Reshaping a minibinder for a PTS sugar transporter subunit

The target is PTS sugar transporter subunit IIA from Latilactobacillus curvatus, possibly just one domain of it: MAIYIKQIKSRVTKKDIFQIIRNSATQTKTIDLSDTIIQDLILREKDGSTRIAKHTVMPHVIADYVQKNMILIIRLDHPVQWLDKGKVQTIIVLLIRQNDSYLETFLEMCCDELFLKELSQAQYSVTDIQLLIDKKEK

The starting binder has 75 residues: SLAQMERIFIVLLGVEQDPELERLVRRLFRRVARRGESSDGEIEAAYREVDAELERRGSPSRELFRVMYERFFKR

In silico complex, binder last:
Amino acid sequence: MAIYIKQIKSRVTKKDIFQIIRNSATQTKTIDLSDTIIQDLILREKDGSTRIAKHTVMPHVIADYVQKNMILIIRLDHPVQWLDKGKVQTIIVLLIRQNDSYLETFLEMCCDELFLKELSQAQYSVTDIQLLIDKKEK
Amino acid sequence: SLAQMERIFIVLLGVEQDPELERLVRRLFRRVARRGESSDGEIEAAYREVDAELERRGSPSRELFRVMYERFFKR
């Protein structure tokens, strides 16, 4: 399982963010470029909001074409309107092949509103998050 | 928090546009919130209702739901 953080300085749309997700997943070999990731992200949105905090959404795909679990944290300098439900500054993307203890531990950490706040404020590097997960793992 | 945990489960399962599944999930969390008043058996029964519905729909989230339930509520 891999964790990535991207800070986006330019103004972007939700459509741009879905393209960034696809490109990042392809570059890390998490998916093949021909896979249907953007279609699947759109399909997930039809099933309801992915918002997990005031300015944070958690789009996700669980699919056999995902080669390995991937967490991509996108932070925006310029928050984007998301489904006309308010501005989003932090996007926590989950691409899921299968469950593992690191993913489960990360999701448990997301149940802590202070963790989400600190994440959106760039308080954690990738290494910090990995160490927190390792500490909670047995 | 339990409220944030409920939010995470609702998001991962994608249940907001499905009143029946949303009702089952919220009932589970209501019983968990009242653990001193709800037996472990009642909580497990509410979990099994959600799991059965996810199975009926062929939800790709079913296994994730099971492992997170076990992690959060069963030790």

The site combines a helical stretch of the target around Glu104, Leu107, Glu108 and Cys111, a strand carrying His60 and Ile62, and a segment running from Arg44 to Ile52. The binder meets it with its first and fourth helices and nearby loops. All structures are computed, and each effect comes from comparing predictions, with nothing measured. Every step makes one or two replacements in the parent, the best binder so far.

What happens when p.Met5Trp is paired with p.Arg71Glu? The pair is predicted to weaken binding. Trp5 keeps methionine's packing on target Cys111 and adds Glu108. Arg71, in the fourth helix, forms salt bridges with target Glu104 and Glu108 and a hydrogen bond with Thr105, whereas Glu71 holds no steady contact. An acid among acids is a plausible culprit, though the two replacements cannot be separated.

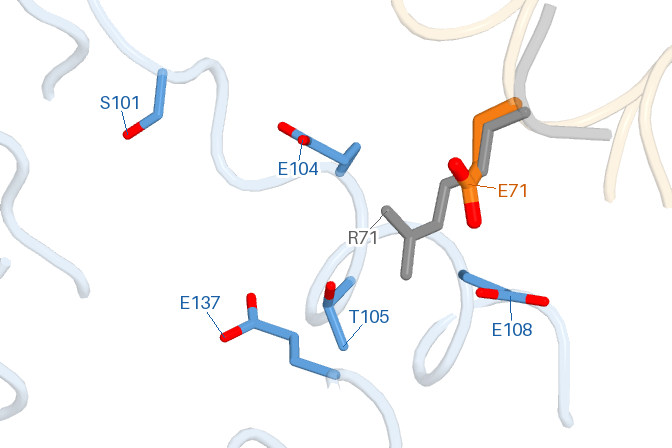
p.Arg71Glu near target Glu104, Thr105 and Glu108, with the old side chain gray, the new one orange and target residues blue. Here and below, any dashes link polar atoms that lie close in one sampled model; the description keeps to bonds found in a majority of the models.

How does p.Arg71Thr fare alone? Predicted affinity decreases. Short, neutral threonine only grazes target Glu104, and the salt bridges and the bond to Thr105 disappear. This suggests that the acidic patch rewards arginine's reach and positive charge.

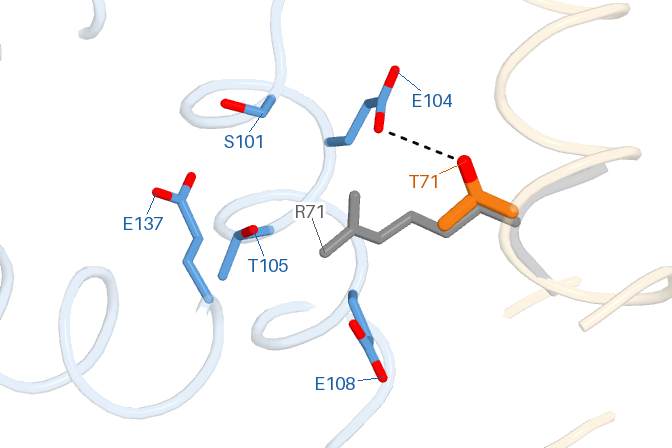
p.Arg71Thr beside target Glu104, Thr105 and Glu108.

What do p.Glu63Trp and p.Leu64Trp do to the fourth helix? They are predicted to destabilize the complex. Both rings pack against target Tyr102, and Trp64 also reaches Leu107. But the original residues' contacts with target Asn99, a backbone hydrogen bond and leucine packing, are gone. Binder Ile8 and Phe72 lose contacts too, so the bulk may shift how the binder sits.

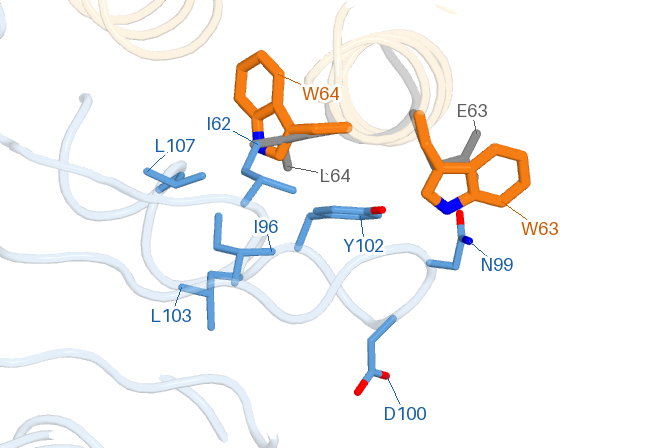
p.Glu63Trp and p.Leu64Trp near target Asn99, Tyr102 and Leu107.

And p.Gly14Ser with p.Glu16His, in the loop after the first helix? The predicted effect is strongly negative. Ser14 adds a hydrogen bond to target Arg44, which glycine only brushes. His16 still bonds to the backbone of target Ser49, but lacks Glu16's backbone pairing with Asp47, and binder Leu12 loses its bond to target His60. Either replacement could be disturbing the loop.

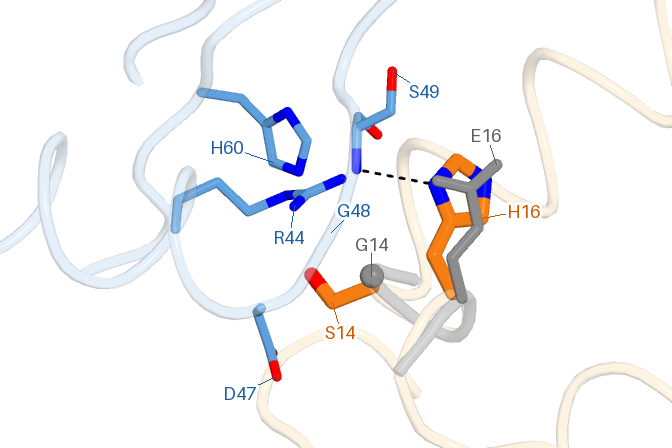
p.Gly14Ser and p.Glu16His with target Arg44, Asp47, Gly48 and Ser49.

What comes of combining p.Val15Asn and p.Arg71Trp? Predicted affinity decreases sharply. Asn15 pairs backbones with target Asp47, which valine hardly meets. Trp71 lies against target Glu104 and hydrogen-bonds to Glu108, but an uncharged ring cannot form salt bridges. That fits the earlier losses at position 71, although Asn15 may share the blame.

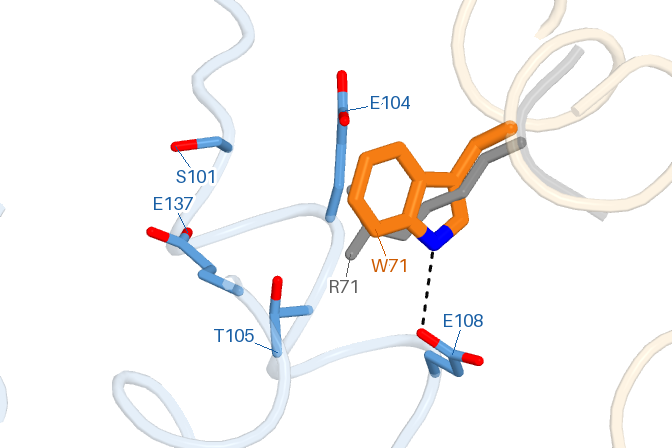
p.Arg71Trp beside target Glu104, Thr105 and Glu108.

How about p.Leu12Ile together with p.Glu70Arg? These are predicted to strengthen binding, and the design becomes the parent. Ile12, in the first helix, repeats leucine's backbone bond to target His60 and its packing on His60 and Leu107. Position 70 has no lasting target contact before or after, while binder Leu64 gains packing on Leu107. Extra positive charge might suit this acidic surface, but the contacts do not settle which replacement helps.

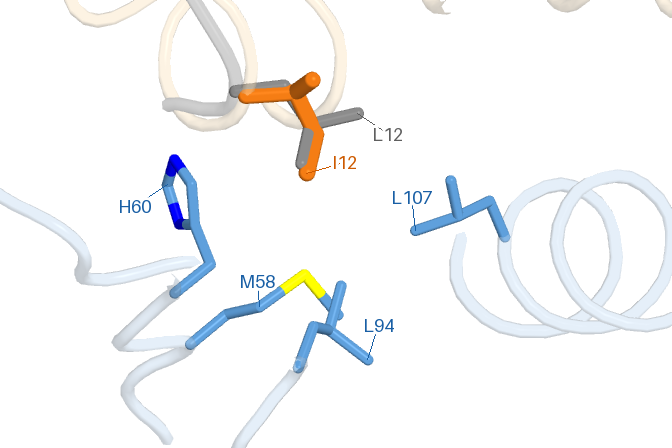
p.Leu12Ile among target Met58, His60, Leu94 and Leu107.

What does p.Val11Tyr do in the first helix? It is predicted to weaken binding greatly, and no reliable bound arrangement emerges. Val11 nestles against target Thr50 and Ile52 while its backbone bonds to Arg44 and His60. A large aromatic ring probably cannot fit where the chains come this close.

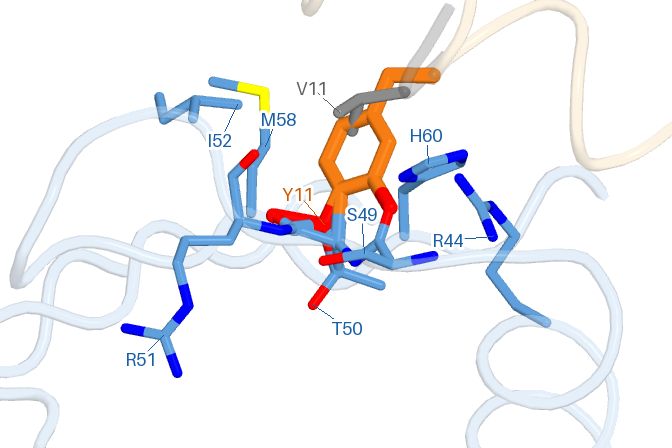
p.Val11Tyr near target Arg44, Thr50, Ile52 and His60.

What follows from p.Pro60Glu, in the loop before the fourth helix? The predicted effect is negative. The binder's proline rests on target Ile62, which glutamate scarcely reaches, and binder Ile12 loses its packing on target Leu107. A flexible, charged residue seems a poorer partner for isoleucine than a compact nonpolar ring.

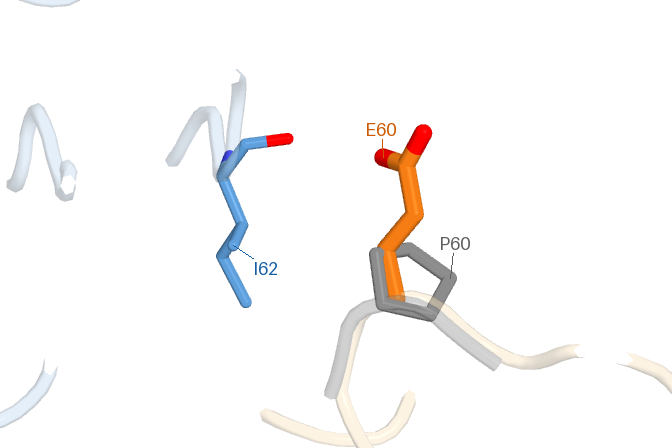
p.Pro60Glu next to target Ile62.

What is the effect of p.Glu16Leu by itself? It is predicted to destabilize the complex severely. Leucine packs on target Gly48 and Ser49, but the hydrogen bonds to the backbones of Asp47 and Ser49 both vanish. Binder Arg7 also loses its bond to the backbone of target Arg51. Nonpolar packing appears to be a poor trade for this polar network.

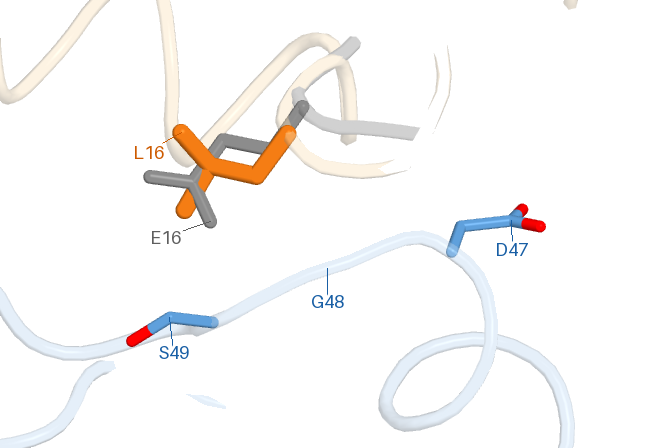
p.Glu16Leu against target Asp47, Gly48 and Ser49.

How do p.Glu16Met and p.Pro60Leu behave together? Predicted affinity decreases steeply. Leu60 preserves the packing on target Ile62, but Met16 merely skims target Asp47, Gly48 and Ser49, making neither of glutamate's hydrogen bonds. Given the previous step, position 16 is the likelier cause.

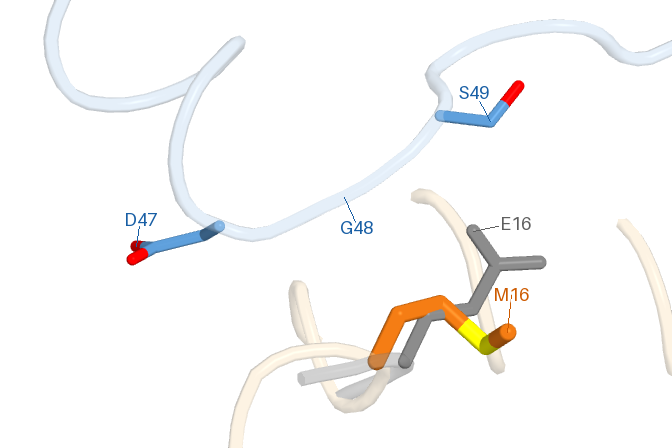
p.Glu16Met alongside target Asp47, Gly48 and Ser49.

What changes with p.Gln4Lys and p.Gln17His? Predicted affinity is essentially unchanged, and the parent stays. In the first helix, Lys4 keeps glutamine's bond to the backbone of target Ile52, drops the one to Cys110 and gains a salt bridge with Glu113. In the loop, His17 retains the backbone pairing with target Asp47 and adds a bond to the Lys46 backbone. Elsewhere, the parent's links from Ser1 to target Glu113 and from Arg71 to target Glu137 lapse, so gains and losses may cancel.

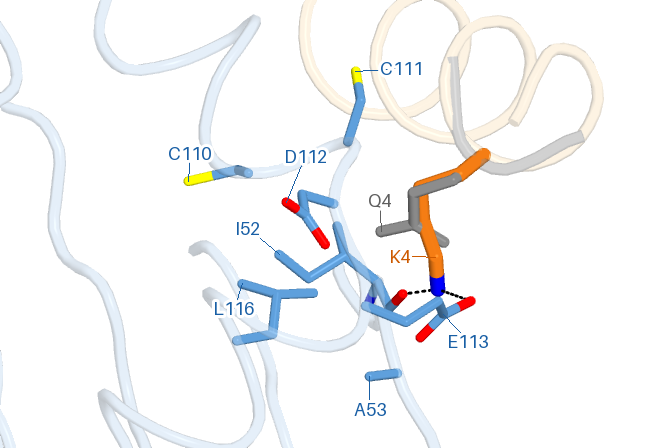
p.Gln4Lys near target Ile52, Cys110 and Glu113.

Where do p.Ile8Phe and p.Arg71Thr lead? The predicted effect is very negative, with no dependable placement of the binder. In the parent, Ile8 of the first helix sits against target Ile52, Cys110 and Cys111. Thr71 was less damaging alone, albeit in an earlier parent, which hints that phenylalanine crowds this nonpolar spot.

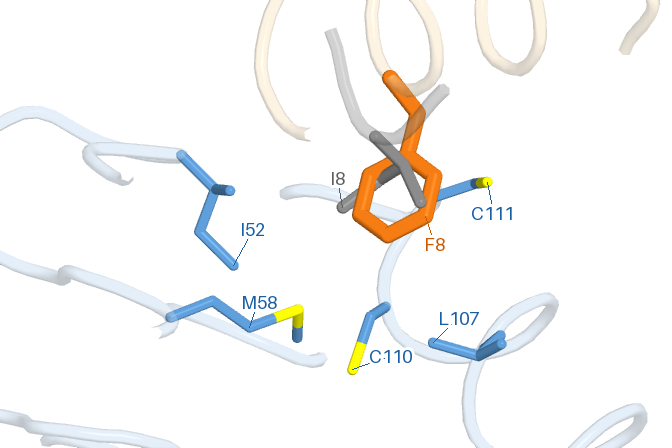
p.Ile8Phe among target Ile52, Met58, Cys110 and Cys111.

What about p.Gln4Ile? This replacement is predicted to weaken binding. Isoleucine still packs on target Cys111 and Glu113, but its hydrocarbon side chain cannot hydrogen-bond to the backbone of Ile52 or Cys110. Since lysine kept the Ile52 bond in a neutral step, a long hydrogen-bond donor seems to suit this position.

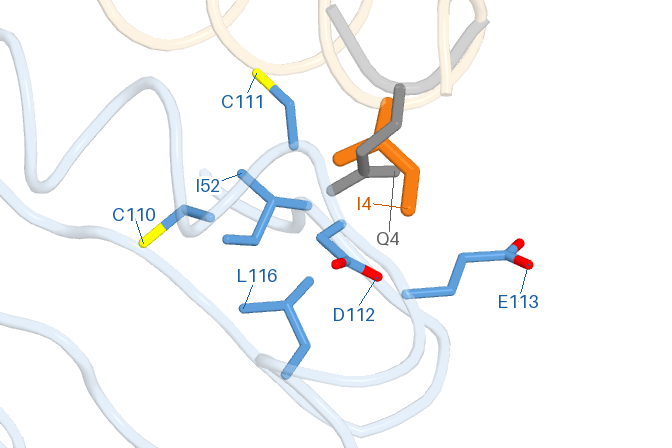
p.Gln4Ile near target Ile52, Cys110, Cys111 and Glu113.

How does the binder respond to p.Glu16Gln plus p.Arg71Leu? The combination is predicted to destabilize the complex markedly. Gln16 keeps the bond to target Ser49 yet loses the backbone pairing with Asp47, as every substitute at this position has. Leu71 retains only packing on target Glu104, without arginine's salt bridges or hydrogen bond. Both probably contribute.

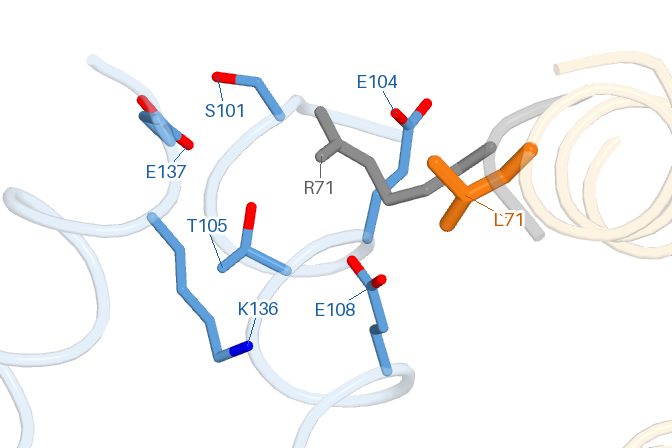
p.Arg71Leu beside target Glu104, Thr105, Glu108 and Glu137.

What results from p.Ile8Tyr with p.Ser61Val? Predicted affinity decreases by a wide margin. Tyr8 keeps isoleucine's partners and adds target Met58, while Val61, in the fourth helix, packs on target Ile62, which serine only brushes. However, binder Ser1 loses its bonds to target Cys111 and Glu113, and binder Gln4 its bond to Cys110. The ring may be levering the start of the binder away, though Val61 is not tested separately.

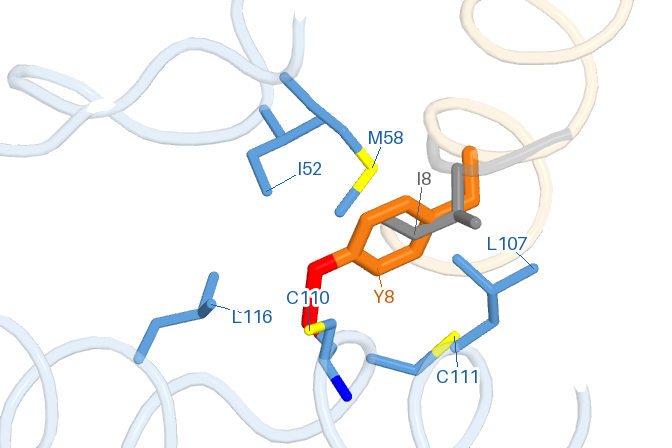
p.Ile8Tyr among target Ile52, Met58, Cys110 and Cys111.

What does the loop replacement p.Val15Lys bring? Its predicted effect is negative. Lysine lies against target Asp47 more closely than valine does, but forms no salt bridge. Meanwhile binder Arg7 loses its bond to target Arg51, and binder Ile12 its packing on His60, suggesting a small shift of the neighboring helix.

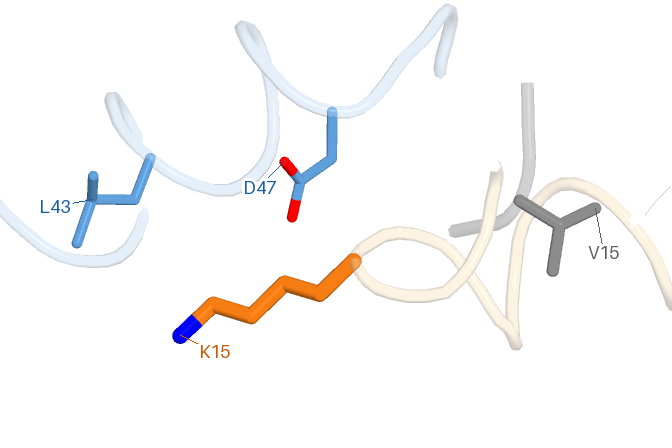
p.Val15Lys near target Leu43 and Asp47, with the old binder laid onto the new pose.

What happens with p.Val67Gly in the fourth helix? It is predicted to stabilize the complex, so this design takes over as the parent. Valine packs on target Asn99 and Glu104, while glycine makes only glancing contact, and binder Arg71 gives up its salt bridge with target Glu137. These losses do not explain the gain, and glycine usually makes helices less stable. Removing a nonpolar side chain from between polar neighbors may let the helix settle better.

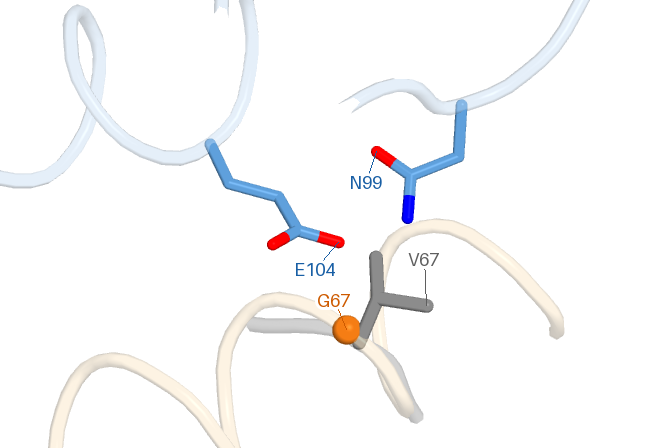
p.Val67Gly next to target Asn99 and Glu104.

How do p.Ile12Ala and p.Gln17Asn compare with that parent? The predicted effect is about neutral, and neither is carried forward. Ala12 keeps the backbone bond to target His60 but sheds isoleucine's packing on His60 and Leu107, and binder Ile8 now reaches Leu107. Asn17 preserves the pairing with target Asp47 and adds a bond to the Lys46 backbone. The backbone may matter most at both positions, or the replacements may offset each other.

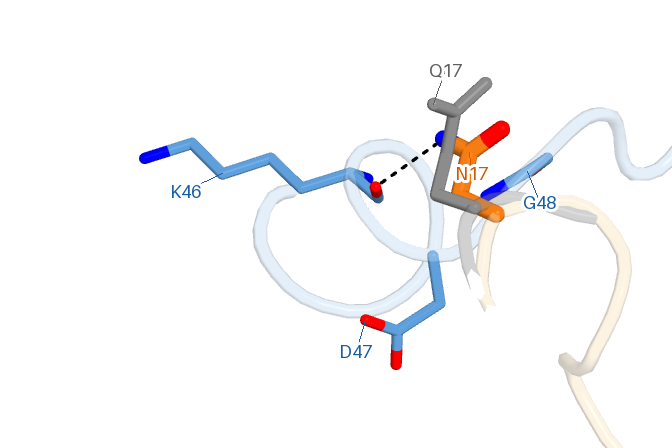
p.Gln17Asn near target Lys46, Asp47 and Gly48.

The best design overall carries p.Leu12Ile, p.Val67Gly and p.Glu70Arg. It has a confidently modelled interface and is predicted to bind more strongly than the starting binder.

Its sequence is: SLAQMERIFIVILGVEQDPELERLVRRLFRRVARRGESSDGEIEAAYREVDAELERRGSPSRELFRGMYRRFFKR

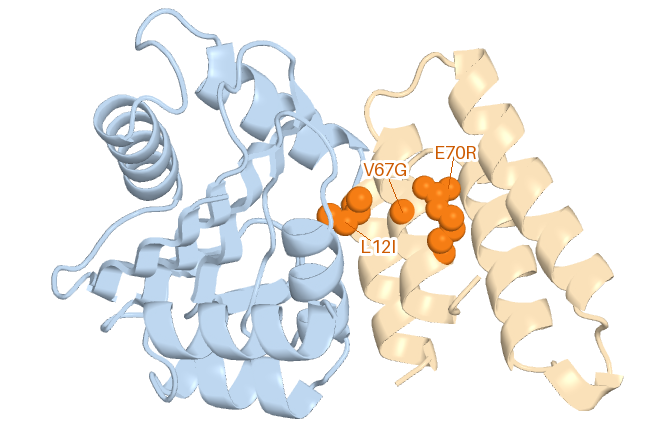
The final complex, with the target pale blue, the binder pale orange and the side chains that differ from the start as orange spheres.

For this target, the predictions favor compact aliphatic side chains in the binder's first helix: Ile8 against target Ile52, Cys110 and Cys111, and Val11 against Thr50 and Ile52. Binder position 4 suits a long hydrogen-bond donor such as glutamine. In the loop, they favor Glu16, bonded to the backbones of target Asp47 and Ser49. Binder positions 12 and 17 look more forgiving, with their backbone bonds to target His60 and Asp47 surviving each replacement made there.

On the other side of the binder, the predictions favor Arg71 facing the target's acidic patch around Glu104 and Glu108, glycine over valine at 67, and proline over glutamate at 60. Arg70 is supported only together with Ile12. They argue against aromatic rings at binder positions 8 and 11, paired tryptophans at 63 and 64, lysine at 15, and nonpolar side chains at 4 and 16. Above all, they disfavor added packing that comes at the expense of existing hydrogen bonds and salt bridges.